# Nanobody variants against a pyridoxamine 5'-phosphate oxidase domain

The target is a bacterial protein containing a pyridoxamine 5'-phosphate oxidase N-terminal domain. The site is made mostly of loops, with contributions from a strand and helices, and it mixes nonpolar side chains with arginines.

Target sequence: MAILTEEDLALLAEPQLAHVATIEADGTPHVTPVWVDTDGEHIVFNTAKGRQKYVNIARNPVVAVSVVDKADDFRTLWVKGTAELVTEGADEHIDRLAQKYLGQDTYPFRRPGEERVIVRITPTEKLGRG

Starting nanobody (VHH) sequence: EVQLVESGGGLVQPGRSLTLSCAASGFTSSGYIMGWYRQAPGKQRELVAAIYDGSTYNADSVKGRFTISRDNAKNSIYLQMNSLRPEDTALYYCARGLPADLDSPMVWGQGTQVTVSS

The two are predicted to dock like this:
């Protein structure tokens, strides 16, 4: 049984911002926006080693995600999920996000020594329409 | 006190040029992704151009017409806008950061108005 519907997948495929909540060491929430996509089963975004979301997820993989269509605040996706950190393919993935959001073949702002990481979120609970 | 202050906006005729300036203070701008965004009335704010290190980005709608640059000695970011069109009319903001790559909140300037009209 898939938690994400076709409508949810369509929203994730559009150049929307996802607000991803993670849990800090002291139990308080951390929320910032990210570029997002999907592989048809997971909510996927990209970060880098050492970033706050990376550190939080490495400690505690429980996350929540909110996406609201920029053009329609009644078109939403709210989920709880479990995040997995994947390093393989992360450079190609940030390039695909740059294509989606910037129209660029590659992400133009790589930093020296930066190691990109895919965050793959398995939804565990879909929340109400809001 | 981190601040970004834009200047150089104004009313110009179609086809003319303007240079926008963004003076940064309280931090060294060369260590960050810096960008220009614009917001037309009733529209969403959109990224127009960005710069980090030697790399730049321009939105398709302005490609070939707008050029972002940086003067590290003045800690300042510029947007050269050539061949201006009425659809470029907007409030232009200088900003630190990109949503996809934030460890911290974006920092915004107050904006400078550009109006392209005959």
């Amino acid at each position: 049984m898939a938690i994400l519907t076709e409508e949810d997948l369509a929203l994730l495929a559009e150049p929307q911002l996802a607000h991803v909540a993670t849990i800090e060491a002291d139990g308080t929430p951390h929320v910032t926006p990210v570029w997002v996509d999907t592989d048809g089963e997971h909510i996927v975004f990209n970060t880098a080693k050492g970033r706050q979301k990376y550190v939080n997820i490495a400690r505690n993989p429980v996350v929540a995600v909110s996406v609201v269509d920029k053009a329609d605040d009644f078109r939403t996706l709210w989920v709880k999920g479990t995040a997995e950190l994947v390093t393989e393919g992360a450079d190609e993935h940030i390039d695909r996000l740059a294509q989606k959001y910037l129209g660029q073949d590659t992400y133009p702002f790589r930093r020296p020594g930066e190691e990109r990481v895919i965050v793959r979120i398995t939804p565990t609970e879909k929340l109400g329409r809001g | 006190e981190v601040q970004l202050v834009e200047s150089g906006g104004g009313l110009v005729q179609p086809g003319r040029s303007l240079t926008l300036s963004c003076a940064a203070s309280g931090f060294t701008s060369s260590g960050y992704i810096m960008g220009w965004y614009r917001q037309a009335p009733g529209k969403q704010r959109e990224l127009v151009a960005a710069i980090y290190d030697g790399s730049t980005y321009n939105a398709d709608s302005v490609k070939g017409r707008f050029t972002i640059s940086r003067d590290n000695a003045k800690n300042s970011i510029y947007l050269q806008m050539n061949s201006l069109r009425p659809e470029d009319t907007a409030l232009y903001y200088c900003a630190r950061g990109l949503p996809a790559d934030l460890d911290s909140p974006m920092v915004w300037g107050q904006g400078t108005q550009v109006t392209v009209s005959s």

All structures and binding outcomes here are computed predictions, not measurements. Residues are numbered sequentially along each chain, without an antibody numbering scheme. Each step makes substitutions in the binder and is compared with the parent sequence, the best design so far.

## The CDR loops around target Phe109 and Arg51

Binder Ile33 and Ser55 rest against target Phe109, while binder Asp103 forms a salt bridge with target Arg51. Is binding impaired by Ile33Arg + Ser55Met + Asp103Asn?

Yes, severely, the prediction says, and the parent sequence stays. No reliable pose emerges. A charge beside Phe109 or the missing salt bridge could be responsible, but the three effects cannot be separated.

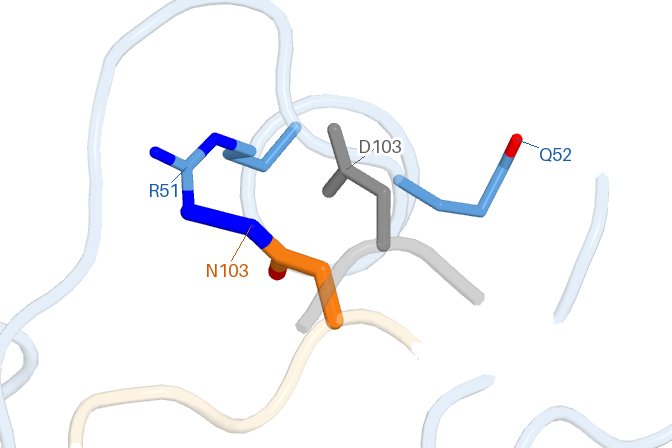
Asp103Asn is shown near target Arg51 and Gln52, with the old side chain gray, the new one orange and target residues blue. In every panel, a dashed line is a polar contact in that particular model; some don't hold up in repeat predictions, and the text doesn't count them.

In CDR2, Tyr52 lies against target Phe109 and Arg111. Is the Tyr52Thr variant a weaker or stronger partner?

Weaker, it appears from the prediction, so tyrosine stays. The complex cannot be modelled with confidence. Threonine may be too short to reach both target side chains.

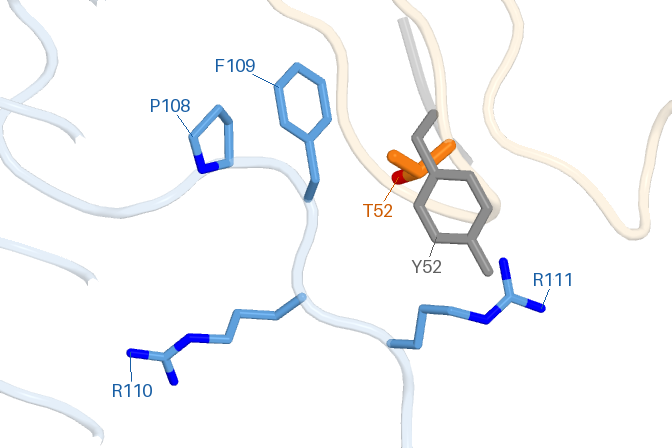
Tyr52Thr is shown with target Pro108, Phe109, Arg110 and Arg111.

Gly31 in CDR1 has no lasting contact with the target. If we introduce Gly31Asp, does binding go down?

No, predicted binding goes up, and Asp31 joins the parent sequence. It has no lasting contact either. Elsewhere, the backbones of binder Asp101 and Leu102 gain hydrogen bonds to target Arg51 and Lys53, respectively, while binder Asp103 loses its salt bridge. The contacts offer no direct explanation for the gain.

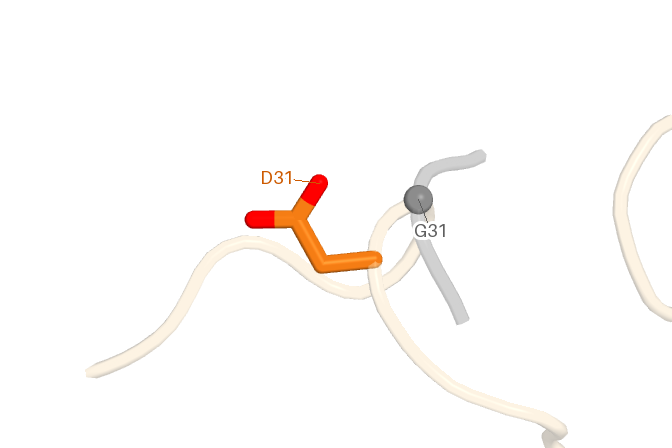
Gly31Asp is shown with no target residue close enough to draw.

In CDR3, Leu98 touches target Phe109. The binder's Leu102 meets target Pro33, and its backbone bonds to target Lys53. What does Leu98Phe + Leu102Ser do to affinity?

It raises predicted affinity, and both substitutions are kept. Phe98 reaches the target's Trp35, Leu102 and Phe109, whereas Ser102 only grazes target Arg51 and Lys53. The larger ring plausibly fills a hydrophobic patch, though this step alone cannot assign credit.

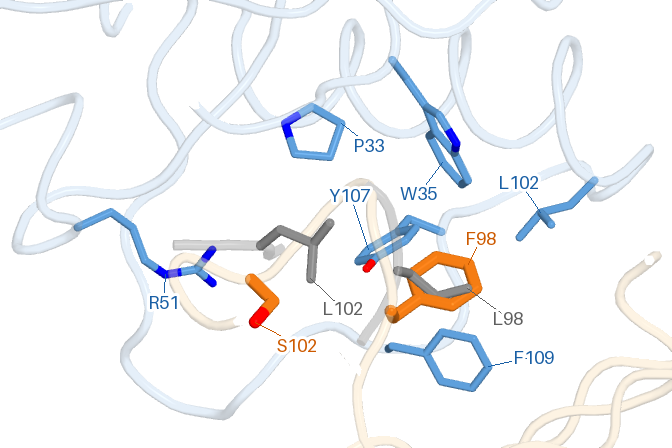
Leu98Phe + Leu102Ser is shown with target Pro33, Trp35, Arg51, Leu102 and Phe109.

## The target surface from Leu102 to Pro112

Binder Tyr52 contacts target Phe109 and Arg111, while its neighbour Asp53 has no consistent partner. Might Tyr52Met + Asp53Tyr make this a weaker binder?

Not weaker, just about equivalent in the prediction, so neither is kept. Met52 holds the same partners and Tyr53 reaches target Arg111 and Pro112. Losses elsewhere, including the contact of binder Phe98 with target Leu102, may offset that gain.

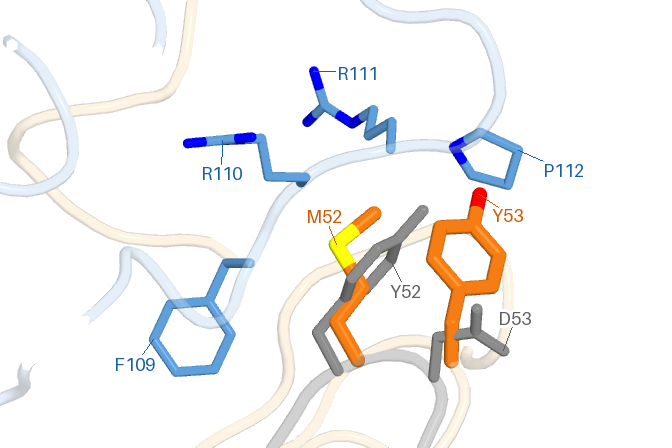
Tyr52Met + Asp53Tyr is shown with target Phe109, Arg110, Arg111 and Pro112.

Ile33 in CDR1 sits against target Phe109. Would Ile33Met help or hurt the interaction?

It is predicted to hurt, and isoleucine stays. Methionine still meets Phe109, but binder Ser55 loses that ring and binder Phe98 loses target Leu102. The stiffer, branched isoleucine may support the surrounding packing better.

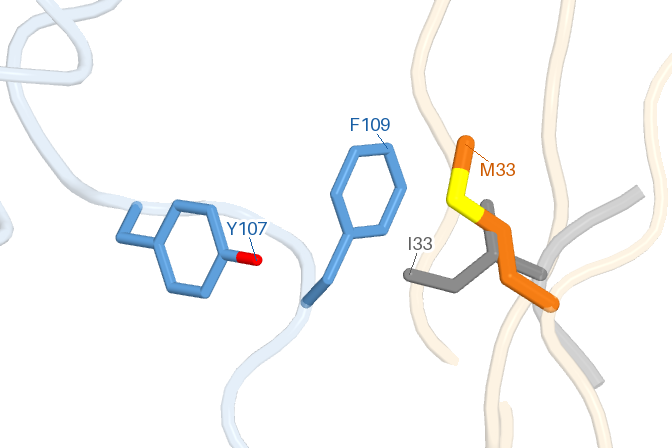
Ile33Met is shown with target Tyr107 and Phe109.

Binder Ser55 touches target Pro108 and Phe109 and hydrogen-bonds to the Pro108 backbone. Binder Asn58 has no stable contact, and Ser102 brushes target Arg51 and Lys53. Is binding impaired by Ser55Gly + Asn58Tyr + Ser102Pro?

Yes, modelled binding is impaired, and the parent sequence stands. Gly55 and Pro102 make only glancing contacts, and Tyr58 finds no steady partner. Removing the Ser55 hydroxyl is one possible cause among the three changes.

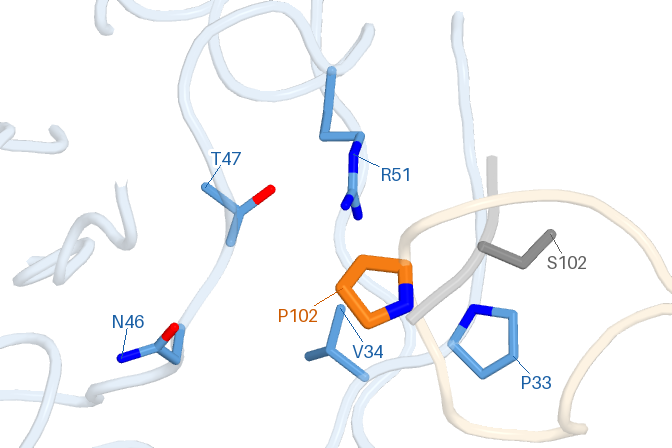
Ser102Pro is shown with target Pro33, Val34, Asn46, Thr47 and Arg51.

Tyr57 in CDR2 leans on the target's Leu102, Gln104 and Phe109. Is the Tyr57Phe variant a weaker or stronger partner?

Apparently neither: predicted binding is about the same, and tyrosine remains. Phenylalanine keeps the same partners, suggesting that the ring matters more than its hydroxyl.

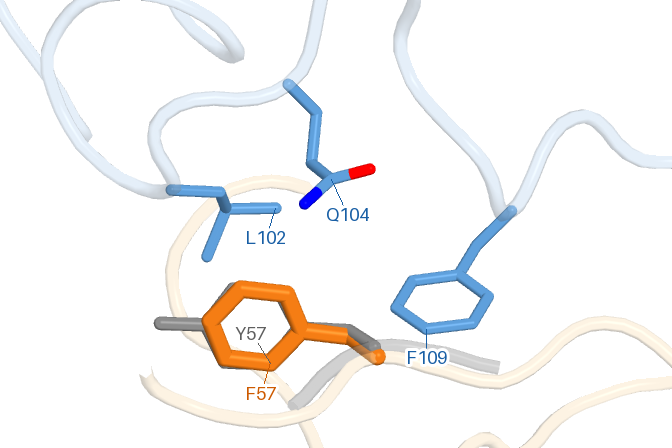
Tyr57Phe is shown with target Leu102, Gln104 and Phe109.

## The target's arginines

Binder Asp101 forms salt bridges with target Arg51 and Arg116, though it lies near the like charge of target Glu114. Binder Asp103 touches target Arg51 and Gln52, bonding to the latter's backbone. If we introduce Asp101Arg + Asp103Gly, does binding go down?

Yes, predicted binding drops steeply, and both are discarded. There is no trustworthy pose to inspect. The target's arginines may repel Arg101, and glycine cannot supply the side-chain hydrogen bond of Asp103.

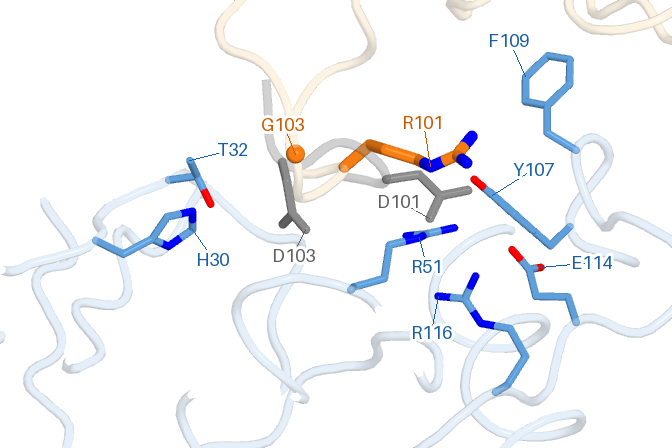
Asp101Arg + Asp103Gly is shown with target residues including Arg51, Glu114 and Arg116.

Binder Tyr52 still spans target Phe109 and Arg111. What does Tyr52Leu do to affinity?

It raises computed affinity, and Leu52 enters the parent sequence. Leucine keeps both partners, and the backbone of binder Asp31 gains a hydrogen bond to Arg111. Longer than threonine but smaller than tyrosine, leucine may preserve the packing while leaving Arg111 room to settle.

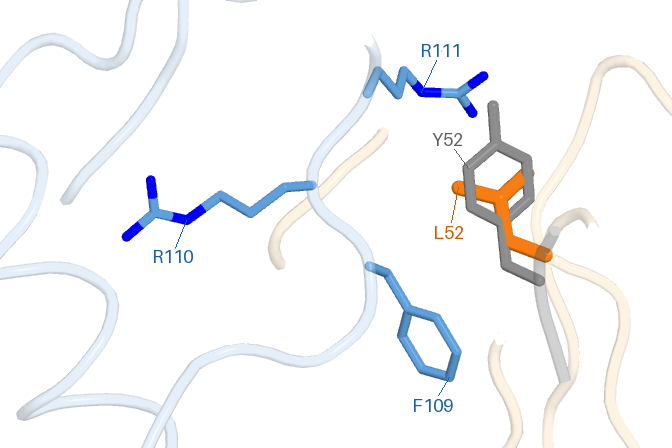
Tyr52Leu is shown with target Phe109, Arg110 and Arg111.

Binder Tyr32 skims target Arg111, and Asp53 has no regular partner. Binder Asp101 now pairs with target Arg51 and Arg111, still close to Glu114. Might Tyr32Trp + Asp53Tyr + Asp101Asn weaken the binder?

No, it is predicted to be stronger, and all three are carried forward. The pose shifts. Trp32 only skims Arg111, while Tyr53 hydrogen-bonds to it and lies against it and target Pro112. Asn101 touches target Trp35 and bonds to that residue's backbone, while its own backbone bonds to target Arg51 and the Pro33 backbone. Together these contacts seem to outweigh the lost salt bridges.

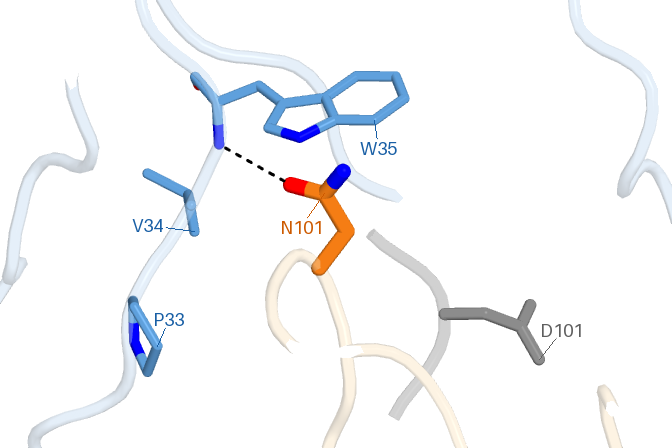
Asp101Asn is shown with target Pro33, Val34 and Trp35, with the old binder laid onto the new pose.

## CDR3 beside target Val34 and Trp35

Binder Ala100 nestles against target Val34. Would Ala100His help or hurt the interaction?

It hurts badly in the prediction, so alanine stays. Histidine reaches target Leu17 and Trp35 and hydrogen-bonds to the latter, but the Val34 contact disappears and binder Tyr53 no longer lies against target Arg111. The added bulk probably disturbs the wider fit, despite the new contacts.

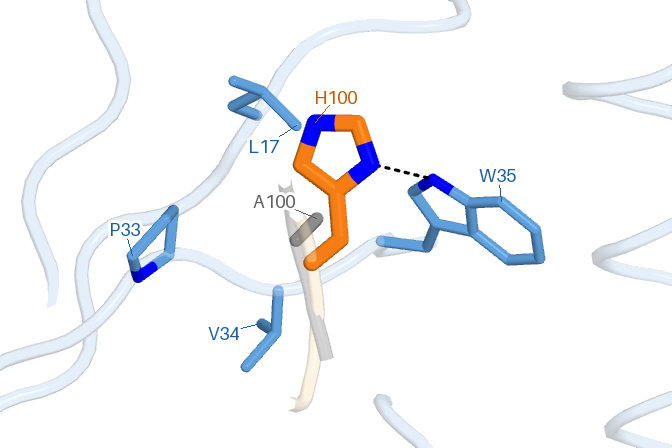
Ala100His is shown with target Leu17, Pro33, Val34 and Trp35.

Binder Asn101 hydrogen-bonds with target Pro33, Trp35 and Arg51. Is binding impaired by the reversal Asn101Asp?

Yes, predicted binding is impaired, and asparagine stays. Aspartate forms salt bridges with target Arg51 and Arg116 but gives up Pro33 and Trp35. This step isolates position 101: the amide, which can donate a hydrogen bond, seems to suit this parent sequence better than a charge.

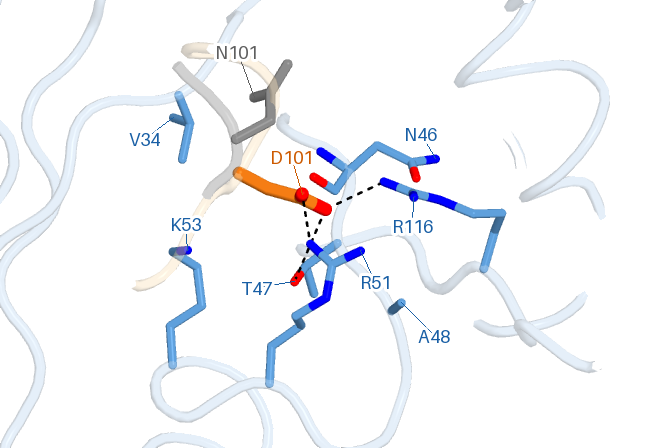
Asn101Asp is shown with target residues including Val34, Arg51 and Arg116.

Binder Phe98 contacts target Trp35 and Phe109. Is the Phe98Leu variant a weaker or stronger partner?

Weaker, as modelled, so phenylalanine is retained. Leucine keeps Phe109 but loses Trp35. This supports the idea that the ring contributes by bridging the target's two aromatic side chains.

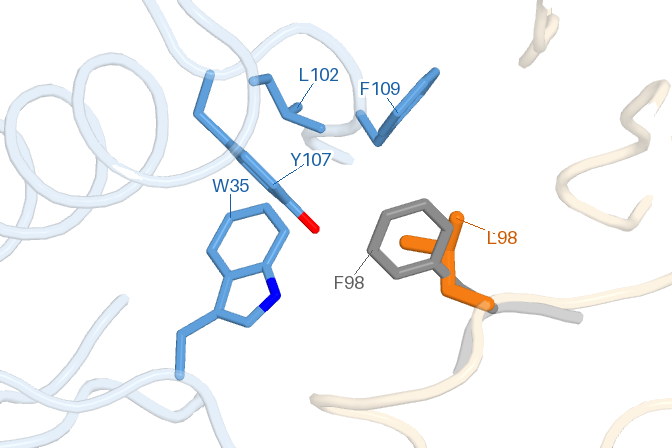
Phe98Leu is shown with target Trp35, Leu102, Tyr107 and Phe109.

## Across the site from target Gln52 to Arg111

Binder Trp32 grazes target Arg111, and binder Ser55 meets target Pro108. Binder Asp103 touches target Arg51 and bonds to the Gln52 backbone. If we introduce Trp32Arg + Ser55Ala + Asp103Thr, does binding go down?

Yes, computed binding falls sharply, and none is kept. Arg32 and Ala55 make much the same contacts as before, but Thr103 lacks the Gln52 bond, and binder Tyr53 loses its packing against Arg111. A more positive binder may suit this arginine-rich site poorly, though no single substitution can be blamed.

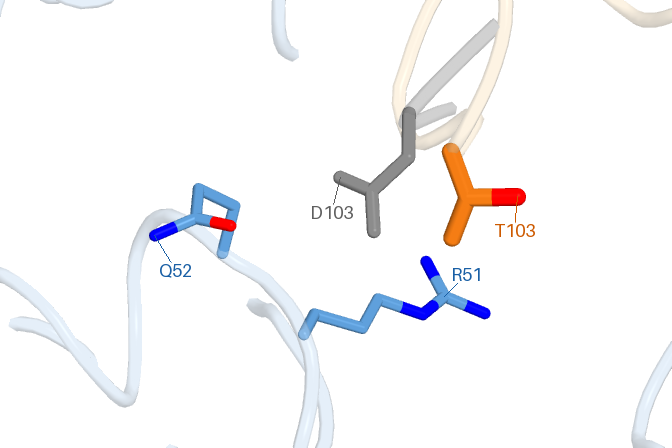
Asp103Thr is shown with target Arg51 and Gln52.

Binder Leu52 rests on target Phe109 and Arg111, and binder Ala100 on target Val34. What does Leu52Tyr + Ala100Ser do to affinity?

It reduces predicted affinity, leaving the parent sequence unchanged. Tyr52 adds a contact with target Arg110, and Ser100 trades Val34 for target Pro33 and a hydrogen bond to Trp35. However, binder Asp31 and Tyr53 lose their hydrogen bonds to Arg111. That fits the earlier preference for leucine, although serine may share responsibility.

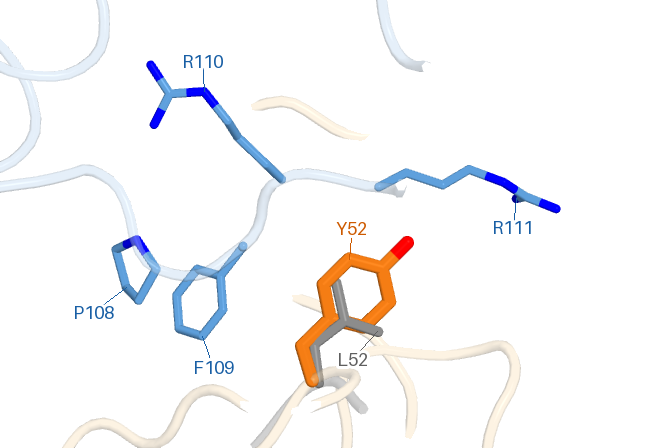
Leu52Tyr is shown with target Pro108, Phe109, Arg110 and Arg111.

## The whole interface

The best design carries Gly31Asp + Tyr32Trp + Tyr52Leu + Asp53Tyr + Leu98Phe + Asp101Asn + Leu102Ser. It is predicted to bind far better than the start, with a confidently modelled interface.

Its sequence: EVQLVESGGGLVQPGRSLTLSCAASGFTSSDWIMGWYRQAPGKQRELVAAILYGSTYNADSVKGRFTISRDNAKNSIYLQMNSLRPEDTALYYCARGFPANSDSPMVWGQGTQVTVSS

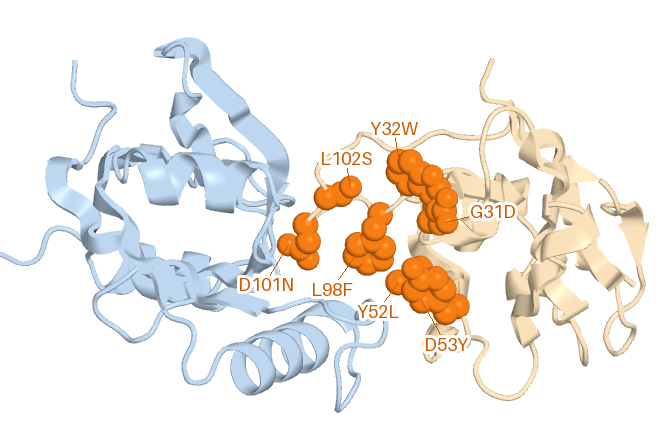
The final complex shows the target in pale blue and the binder in pale orange, with side chains that differ from the start as orange spheres.

The predictions favor nonpolar packing around target Phe109: branched Ile33, medium-sized Leu52 and aromatic Phe98, which also reaches target Trp35. Either tyrosine or phenylalanine serves at binder position 57. Binder Tyr53 and the Asp31 backbone hold target Arg111, although Tyr53 is never tested alone.

In CDR3, they favor a small Ala100 against target Val34, a neutral Asn101 that bonds to the target backbone, and probably Asp103 beside target Arg51 and Gln52. They disfavor methionine at binder position 33, threonine at 52 and a bulky histidine at 100. Adding arginines or replacing Ser55 or Asp103 also looks unfavorable, though that evidence comes only from combined substitutions.